Designing an antibody against a plasmid maintenance system killer protein

A histidine projects from a helix of the target, a plasmid maintenance system killer protein from Bdellovibrionales, where both chains of the starting antibody Fv met it. Every structure and binding outcome described here was computed rather than measured.

Target sequence: MIKDFSNKLASDLYHKGSCKGLPRQYWLRAIHLLEVMDAVESFEELKRQGFPPSVRLHPLAGKRKGEWAIDIHKISGWRITFRFEQSEFVDVKVEDYH

Starting antibody: VH: DVQLQESGPSLVKPSQTLSLTCSVTGDEFKKRAWSWIRKFPGNRLEYMGYVTYDGITSYNPSLKSRISITRDTSKNQYYLDLNSVTTEDTATYYCANLLLSYWGQGTLVTVSA VL: DIVLTQSPATLSVTPGNSVSLSCRASQSVDFFLHWYQQKSHESPRLLIKAFSMLASGIPSRFSGSGSGTDFTLSINSVETEDFGMYFCQQGFNVPLTFGGGTKLEIK

Structure prediction before any mutation:
């Protein structure tokens, strides 16, 4: 379950099916990943299930320690980041890593 | 949950415009994107296109010159217009959400002289 | 457009036996491959999303596997309510496309 979003890009994709900032060719991929996250009942399910290697579920380091990332599209650098707390995804963001 | 219902004529003459309405109930779909799909005789499914809450559209290139998908967010209604129909457009027409997890019941539209 | 090829076109099975349905994509769809069931006079019903995730309310006898271009829907111990059409669908690129379907029928 997704509890909340911490940027407009992720929130708009989830609520409107569109956003400003993410190239249109990645909208369906991003929306699909958000809906997979929303359907998952535990973080262990997400880790075990879920995504092929191209999604690259991985923890972030440094100032971002405690956050996780999955790729929308590895080459472009677009990704979804989040924290997982009390069986929910919180602070969900869509961002350009580059 | 979300409920989707297609409505419109069941018979359309060749060269006319096929016009359908999708009525959506349920809070979570009031602000999302909506799709139209059709199933031909012989069980072939074709994705037709979508419209976002903000009115941005994407159409199947095979239909681009003939298709228009619009919405009225105040009524929670989404519309399909398909121009210049032929008997090859005879199909069951469905509306659905963007990712195709919720479907309407479908409406058969026959194109016949 | 990404072409999805389903095989076999028809699969005859005695209830209680297990079956596998194939879907092959003309190019990689990553994990954005979904499976639908459609019975006569009904709308398509989502069975499997993201190649292997069971949709809500779908029995555990259904499972999905594969990746990239080759995907399989498996039904363990087929029940009489499982007969009907099965479609794969890719959500990787627009336009979204469907396979030609596999009809599952009683032997």
């Amino acid at each position: 379950m997704i509890k909340d979003f911490s940027n407009k890009l992720a929130s708009d994709l989830y609520h409107k099916g569109s956003c400003k900032g993410l190239p249109r060719q990645y909208w369906l991929r991003a929306i699909h990943l958000l809906e997979v996250m929303d359907a998952v009942e535990s973080f262990e399910e997400l880790k075990r299930q879920g995504f092929p290697p191209s999604v690259r579920l991985h923890p972030l380091a440094g100032k971002r320690k405690g956050e996780w990332a999955i790729d929308i599209h590895k080459i472009s650098g677009w990704r979804i980041t989040f924290r997982f707390e009390q069986s929910e995804f919180v602070d969900v963001k869509v961002e350009d890593y580059h | 949950d979300v409920q989707l219902q297609e409505s419109g004529p069941s018979l359309v003459k060749p060269s006319q415009t096929l016009s359908l309405t999708c009525s959506v109930t349920g809070d979570e779909f009031k602000k999302r994107a909506w799709s139209w799909i059709r199933k031909f005789p012989g069980n072939r499914l074709e994705y037709m296109g979508y419209v976002t809450y903000d009115g941005i559209t994407s159409y199947n290139p095979s239909l681009k010159s003939r298709i228009s998908i619009t919405r009225d967010t105040s009524k929670n209604q989404y519309y399909l217009d398909l121009n210049s129909v032929t008997t090859e457009d005879t199909a069951t027409y469905y509306c659905a959400n963007l990712l195709l997890s919720y479907w309407g019941q479908g409406t058969l539209v026959t194109v016949s002289a | 457009d990404i072409v999805l090829t389903q095989s076999p076109a028809t699969l005859s099975v005695t209830p209680g036996n297990s079956v596998s349905l194939s879907c092959r994509a003309s190019q990689s769809v990553d994990f954005f491959l979904h499976w639908y069931q459609q019975k006569s006079h009904e709308s398509p019903r989502l069975l499997i999303k993201a190649f292997s995730m069971l949709a809500s309310g779908i029995p555990s006898r259904f499972s999905g596997s594969g990746s990239g271009t080759d995907f399989t829907l498996s039904i363990n111990s087929v029940e009489t309510e499982d007969f009907g059409m099965y479609f794969c669908q890719q959500g990787f690129n627009v336009p979204l496309t469907f396979g030609g379907g596999t009809k599952l029928e009683i032997k």

The prefixes H: and L: mark the heavy and light chains, and unprefixed residues belong to the target. Numbering is sequential along each chain.

Step 1 combined H:T52S, H:Y53V, H:D54M and H:L99Y. In this variant, predicted recognition of the target was far poorer than in the starting design. H:Leu99, in CDR-H3, had rested against Ile31, His32 and Glu35; tyrosine left His32 and reached Tyr14, while H:Arg32 lost its salt bridge to Glu35. In CDR-H2, H:Ser52 hydrogen-bonded to Ser18, H:Val53 kept a backbone bond to Lys16, and H:Met54 leaned on that lysine, apparently without compensating.

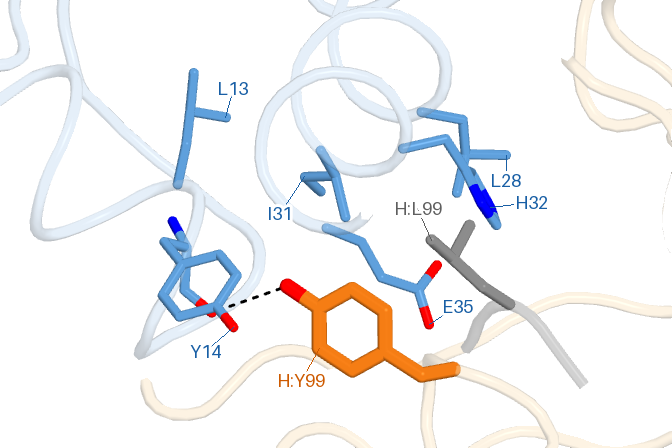
H:L99Y near Tyr14, Ile31, His32 and Glu35, with the old side chain gray, the new one orange and target residues blue. Only one of the repeated predictions is pictured each time, with dashes for its possible hydrogen bonds; some don't hold up in repeat predictions, and the text doesn't count them.

Step 2 introduced H:R32W, H:L98F, L:F51Y and L:F92L, which produced looser predicted binding than the starting design. Tryptophan replaced the arginine's salt bridge and its hydrogen bonds to the Tyr14 and His15 backbone with simple packing against Glu35. H:Phe98 reached Ile31 as well as Leu28, and the light-chain replacements still touched Pro52 and Arg29. The added packing may not have repaid the lost polar bonds.

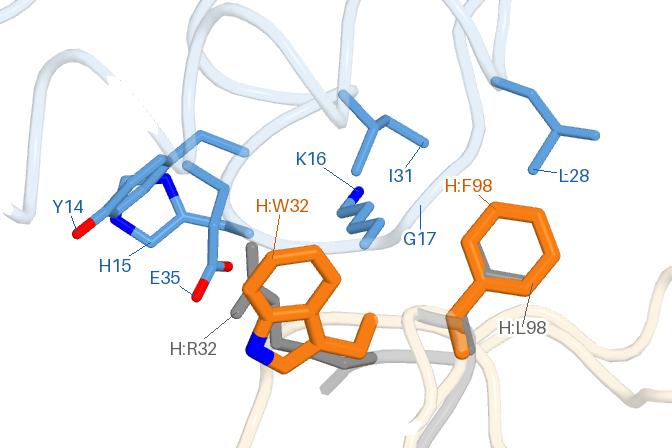
H:R32W and H:L98F near Tyr14, His15, Leu28, Ile31 and Glu35.

In step 3, H:R32D with H:S58Y appeared to boost modelled binding, and this variant became the current lead. H:Asp32 kept the backbone bond to His15 but gave up Tyr14 and Glu35, so the arginine's salt bridge was dispensable. Neighboring H:Lys31 now lay against Tyr14 and paired with Glu35, perhaps covering that role. H:Tyr58, like the serine before it, only grazed Arg24.

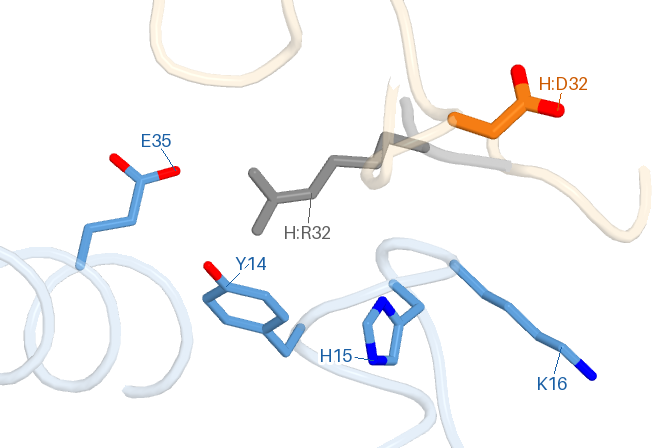
H:R32D beside Tyr14, His15, Lys16 and Glu35.

Step 4 paired H:L99Y with L:F51L. Predicted recognition was far poorer than in the current lead. H:Leu99 had fitted against Ile31, His32 and Glu35, whereas L:Phe51 only brushed Pro52. Tyrosine may have been too bulky for that helix face, but the variant could not be placed reliably enough to tell.

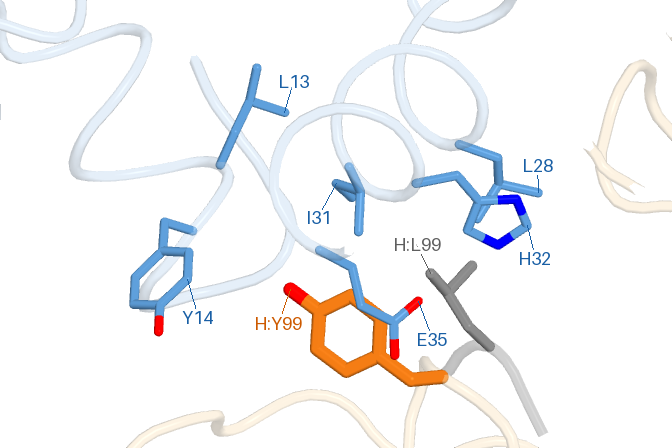
H:L99Y with Tyr14, Leu28, Ile31, His32 and Glu35.

In step 5, H:K31S and H:Y53M produced much looser computed binding than the current lead. Serine made a backbone bond to Tyr14 but could not replace the lysine's salt bridge to Glu35. Methionine still touched Lys16 without the backbone bond, and the bond between H:Asp32 and His15 also disappeared. Disrupting this main-chain pairing plausibly contributed.

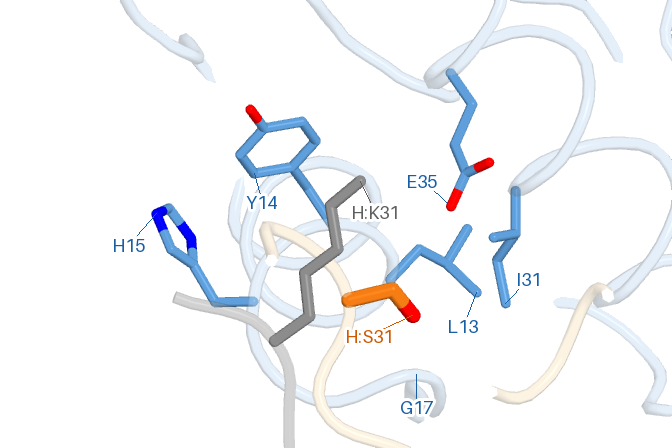
H:K31S near Tyr14, His15 and Glu35.

In step 6, H:T52Q with H:L98Y appeared to compromise modelled binding severely. The threonine had sat against Gly17 and Ser18, and the leucine against Leu28. No dependable arrangement emerged for the variant, so crowding by the larger side chains remains only a guess.

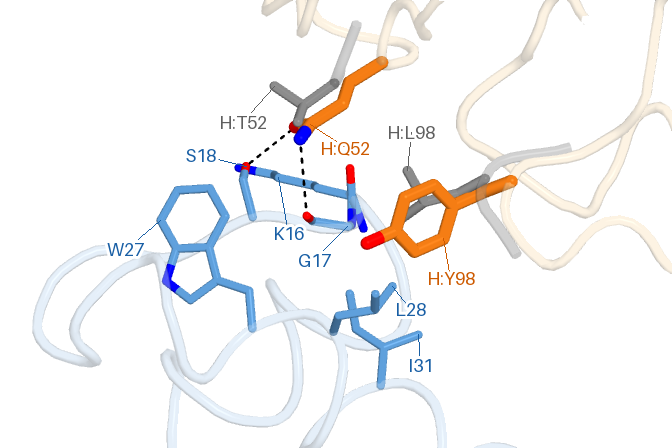
H:T52Q and H:L98Y near Gly17, Ser18 and Leu28.

Step 7 brought together H:E28L, H:K31Q, L:F32Y and L:G91L. Predicted recognition improved over the current lead, and all four were carried forward. H:Gln31 stayed against Tyr14 and exchanged the Glu35 salt bridge for a hydrogen bond, while H:Lys30 gained Tyr14 and a salt bridge to Asp38. L:Tyr32 preserved the aromatic packing against Arg29 and His32, L:Leu91 skimmed Arg29, and H:Leu28, like its predecessor, had no lasting contact. The new charge pair may have helped, but no single mutation can be credited.

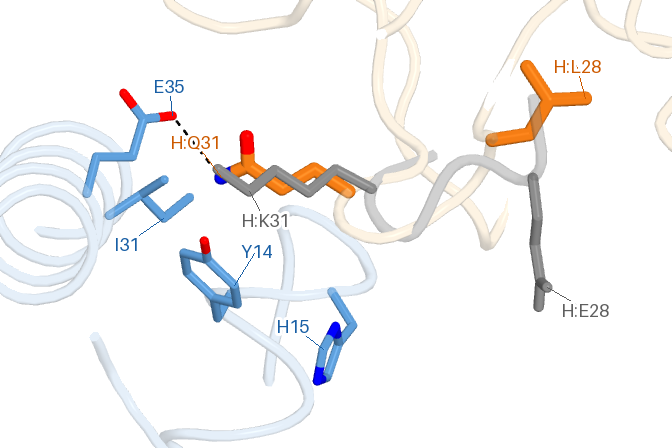
H:K31Q and H:E28L with Tyr14, His15, Ile31 and Glu35.

In step 8, H:Y53W and H:L99Q produced far looser predicted binding than the current lead. Tryptophan retained the tyrosine's contacts with Lys16. Glutamine, however, touched only Ile31, where leucine had spanned Leu28, Ile31, His32 and Glu35. A polar amide probably suited this largely hydrophobic patch poorly.

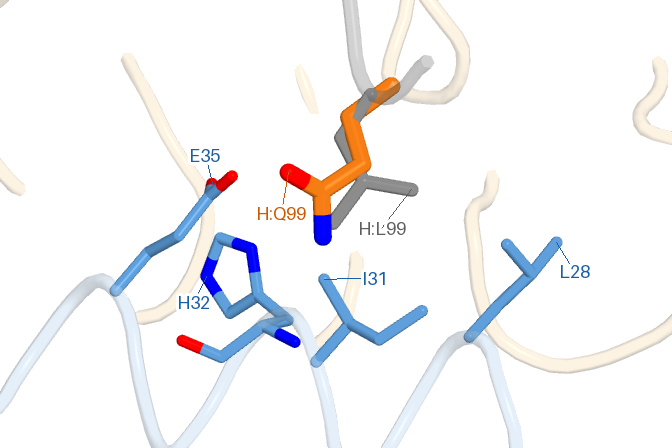
H:L99Q beside Leu28, Ile31, His32 and Glu35.

In step 9, L:F31S with L:S52G appeared to strengthen modelled binding, and both joined the current lead. L:Ser31 kept Pro52 but released Leu33 and Val55, and the glycine shed a faint contact with Gln49. Meanwhile L:Ala50 and L:Phe51 settled against His32, the alanine adding a hydrogen bond through its backbone. Removing a bulky ring and adding a flexible glycine may have let CDR-L2 sit closer to the helix.

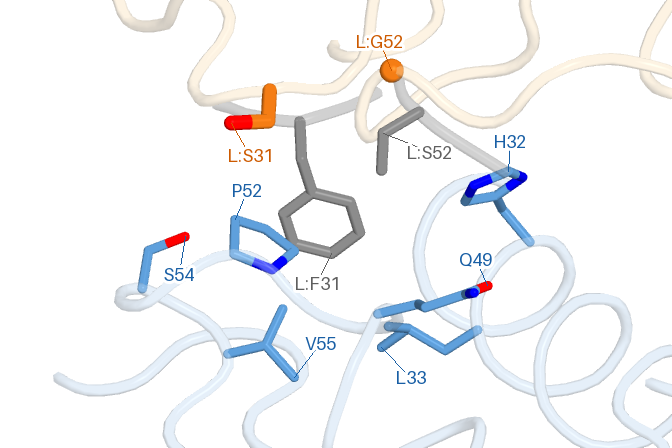
L:F31S and L:S52G near His32, Leu33, Gln49, Pro52 and Val55.

Step 10 combined H:T52Y and H:L99Y. Predicted recognition fell far below that of the current lead. Large rings replaced the threonine at Gly17 and Ser18 and the leucine at Leu28, Ile31 and His32. They may have lacked room, although the modelled complex was too uncertain to show it.

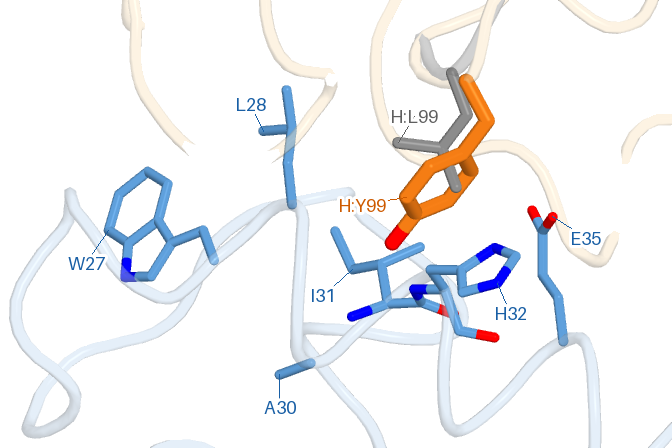
H:L99Y, laid onto the earlier design's pose, near Leu28, Ile31 and His32.

In step 11, H:T57E and H:Y58F produced predicted binding roughly equivalent to that of the current lead, which was retained. H:Thr57 had bonded to Arg24 through its backbone, as glutamate also did, and either ring at the next position only grazed that arginine. This probably explains the tolerance.

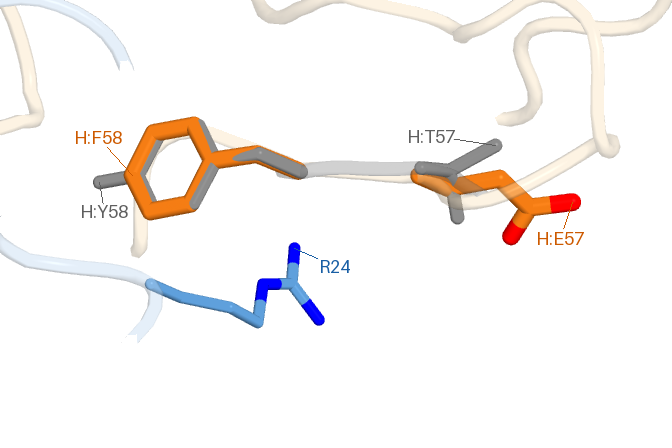
H:T57E and H:Y58F beside Arg24.

In step 12, H:D32T with L:F92Q appeared to weaken computed binding greatly. Threonine touched His15 and Lys16 but lost the backbone bond to His15. L:Phe92 had offered Arg29 both packing and a backbone hydrogen bond; glutamine offered only hydrogen bonding. Arginine's flat guanidinium group and long aliphatic stem often suit an aromatic neighbor, so either loss could have mattered.

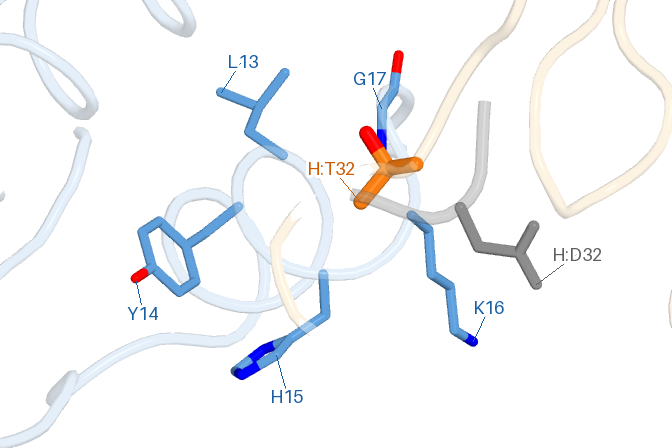
H:D32T near Tyr14, His15 and Lys16.

Step 13 paired H:Y53W with L:F51Y. Predicted recognition was far poorer than in the current lead. Tryptophan maintained the Lys16 contacts, while tyrosine kept His32, Leu33, Val36, Phe51 and Pro52 and added Val55. L:Ala50 lost its hydrogen bond to His32, but the contacts otherwise leave so large a drop unexplained.

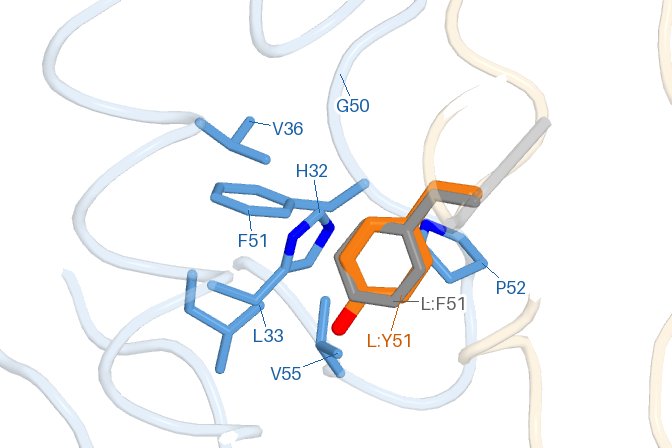
L:F51Y among the target's His32, Leu33, Val36, Phe51, Pro52 and Val55.

In step 14, H:Y53A, H:Y58S, L:S31F and L:F51A produced looser predicted binding than the current lead. The heavy-chain replacements preserved their contacts with Lys16 and, faintly, Arg24. Restored L:Phe31 covered Leu33, Phe51, Pro52 and Val55, but L:Ala51 lost its hold on the target and L:Ala50 left His32. A ring reaching this patch from CDR-L1 seemed a poor substitute for one from CDR-L2.

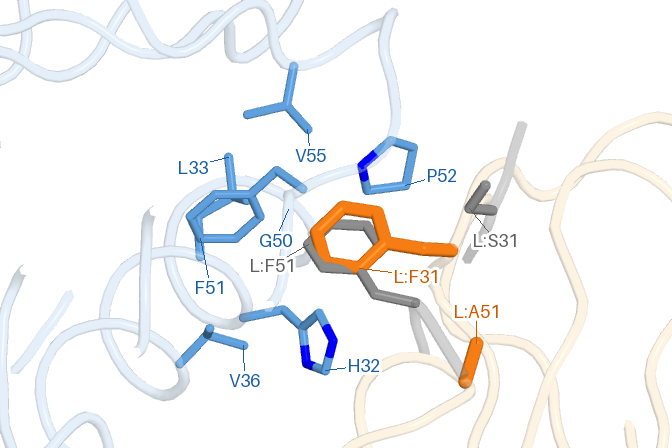
L:F51A and L:S31F near His32, Leu33, Val36, Pro52 and Val55.

In step 15, H:Y50F with L:Y32K appeared to compromise modelled binding severely. Phenylalanine lacks the hydroxyl with which H:Tyr50 presumably bonded to Arg24, and lysine put a positive charge where a ring had met Arg29 and His32. Repulsion from Arg29 is plausible, though no trustworthy placement was obtained.

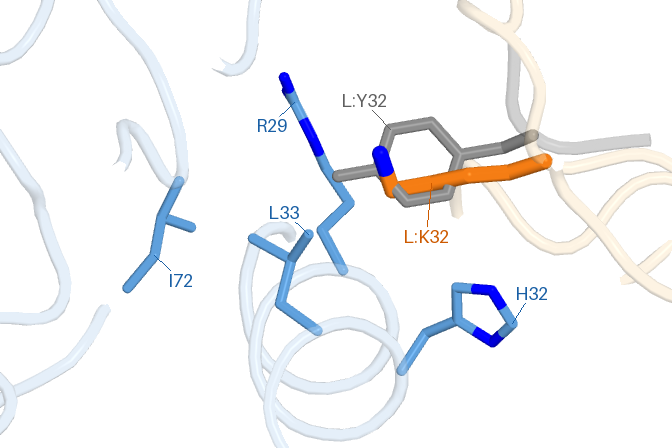
L:Y32K near Arg29, His32 and Leu33.

Step 16 introduced H:A33Y and L:L91H. Predicted recognition was much poorer than in the current lead. Where alanine had scarcely reached Lys16 and Gly17, tyrosine pressed against His15 through Gly17 and bonded to the Tyr14 backbone; histidine kept the leucine's contact with His32. Yet H:Tyr50 and L:Ala50 lost their bonds to Arg24 and His32, and H:Leu99 left Leu28, suggesting that local gains disturbed the wider fit.

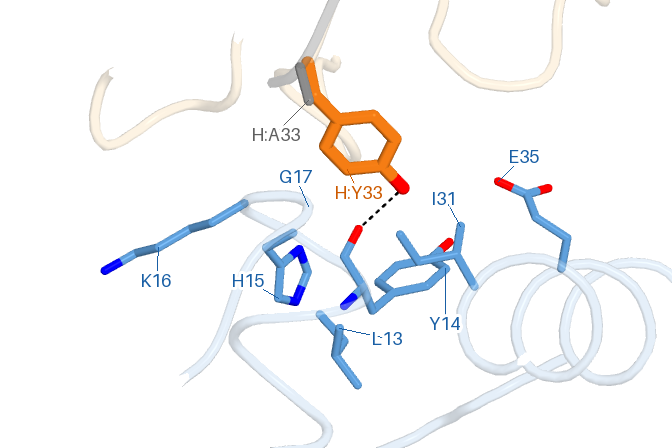
H:A33Y beside Tyr14, His15, Lys16 and Gly17.

The best design was therefore the one from step 9, carrying H:E28L, H:K31Q, H:R32D, H:S58Y, L:F31S, L:F32Y, L:S52G and L:G91L. Its predicted binding was far better than the starting design's, and its interface was modelled with confidence.

Final antibody: VH: DVQLQESGPSLVKPSQTLSLTCSVTGDLFKQDAWSWIRKFPGNRLEYMGYVTYDGITYYNPSLKSRISITRDTSKNQYYLDLNSVTTEDTATYYCANLLLSYWGQGTLVTVSA VL: DIVLTQSPATLSVTPGNSVSLSCRASQSVDSYLHWYQQKSHESPRLLIKAFGMLASGIPSRFSGSGSGTDFTLSINSVETEDFGMYFCQQLFNVPLTFGGGTKLEIK

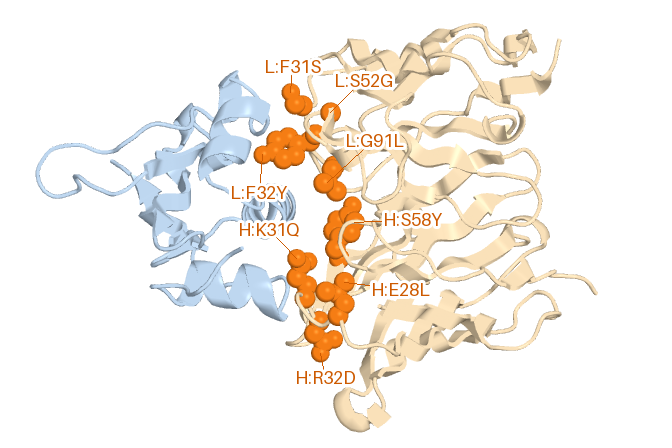
The final complex, with the target pale blue, the antibody pale orange and the side chains that differ from the start as orange spheres.

For this target, the predictions favored enclosing His32 and its helix with nonpolar and aromatic side chains: leucines at H:98 and H:99 over Leu28, leucine at L:91 against His32, phenylalanine at L:51 toward Leu33, Val36 and Pro52, and rings at L:32 and L:92 beside Arg29. Small residues at L:31 and L:52 accompanied that fit. They also favored backbone pairing of H:Asp32 and H:Tyr53 with His15 and Lys16, and polar links from H:Lys30, H:Gln31 and H:Tyr50 to Asp38, Glu35 and Arg24, respectively.

Because mutations always came in groups, each warning is an inference. The predictions disfavored variants with extra bulk at H:33, H:52 or H:98, tyrosine or glutamine at H:99, replacements for H:Tyr53 or L:Phe51, or polar side chains in place of the rings beside Arg29. Preserving the backbone bonds and the fit around His32 generally seemed to matter more than adding contacts.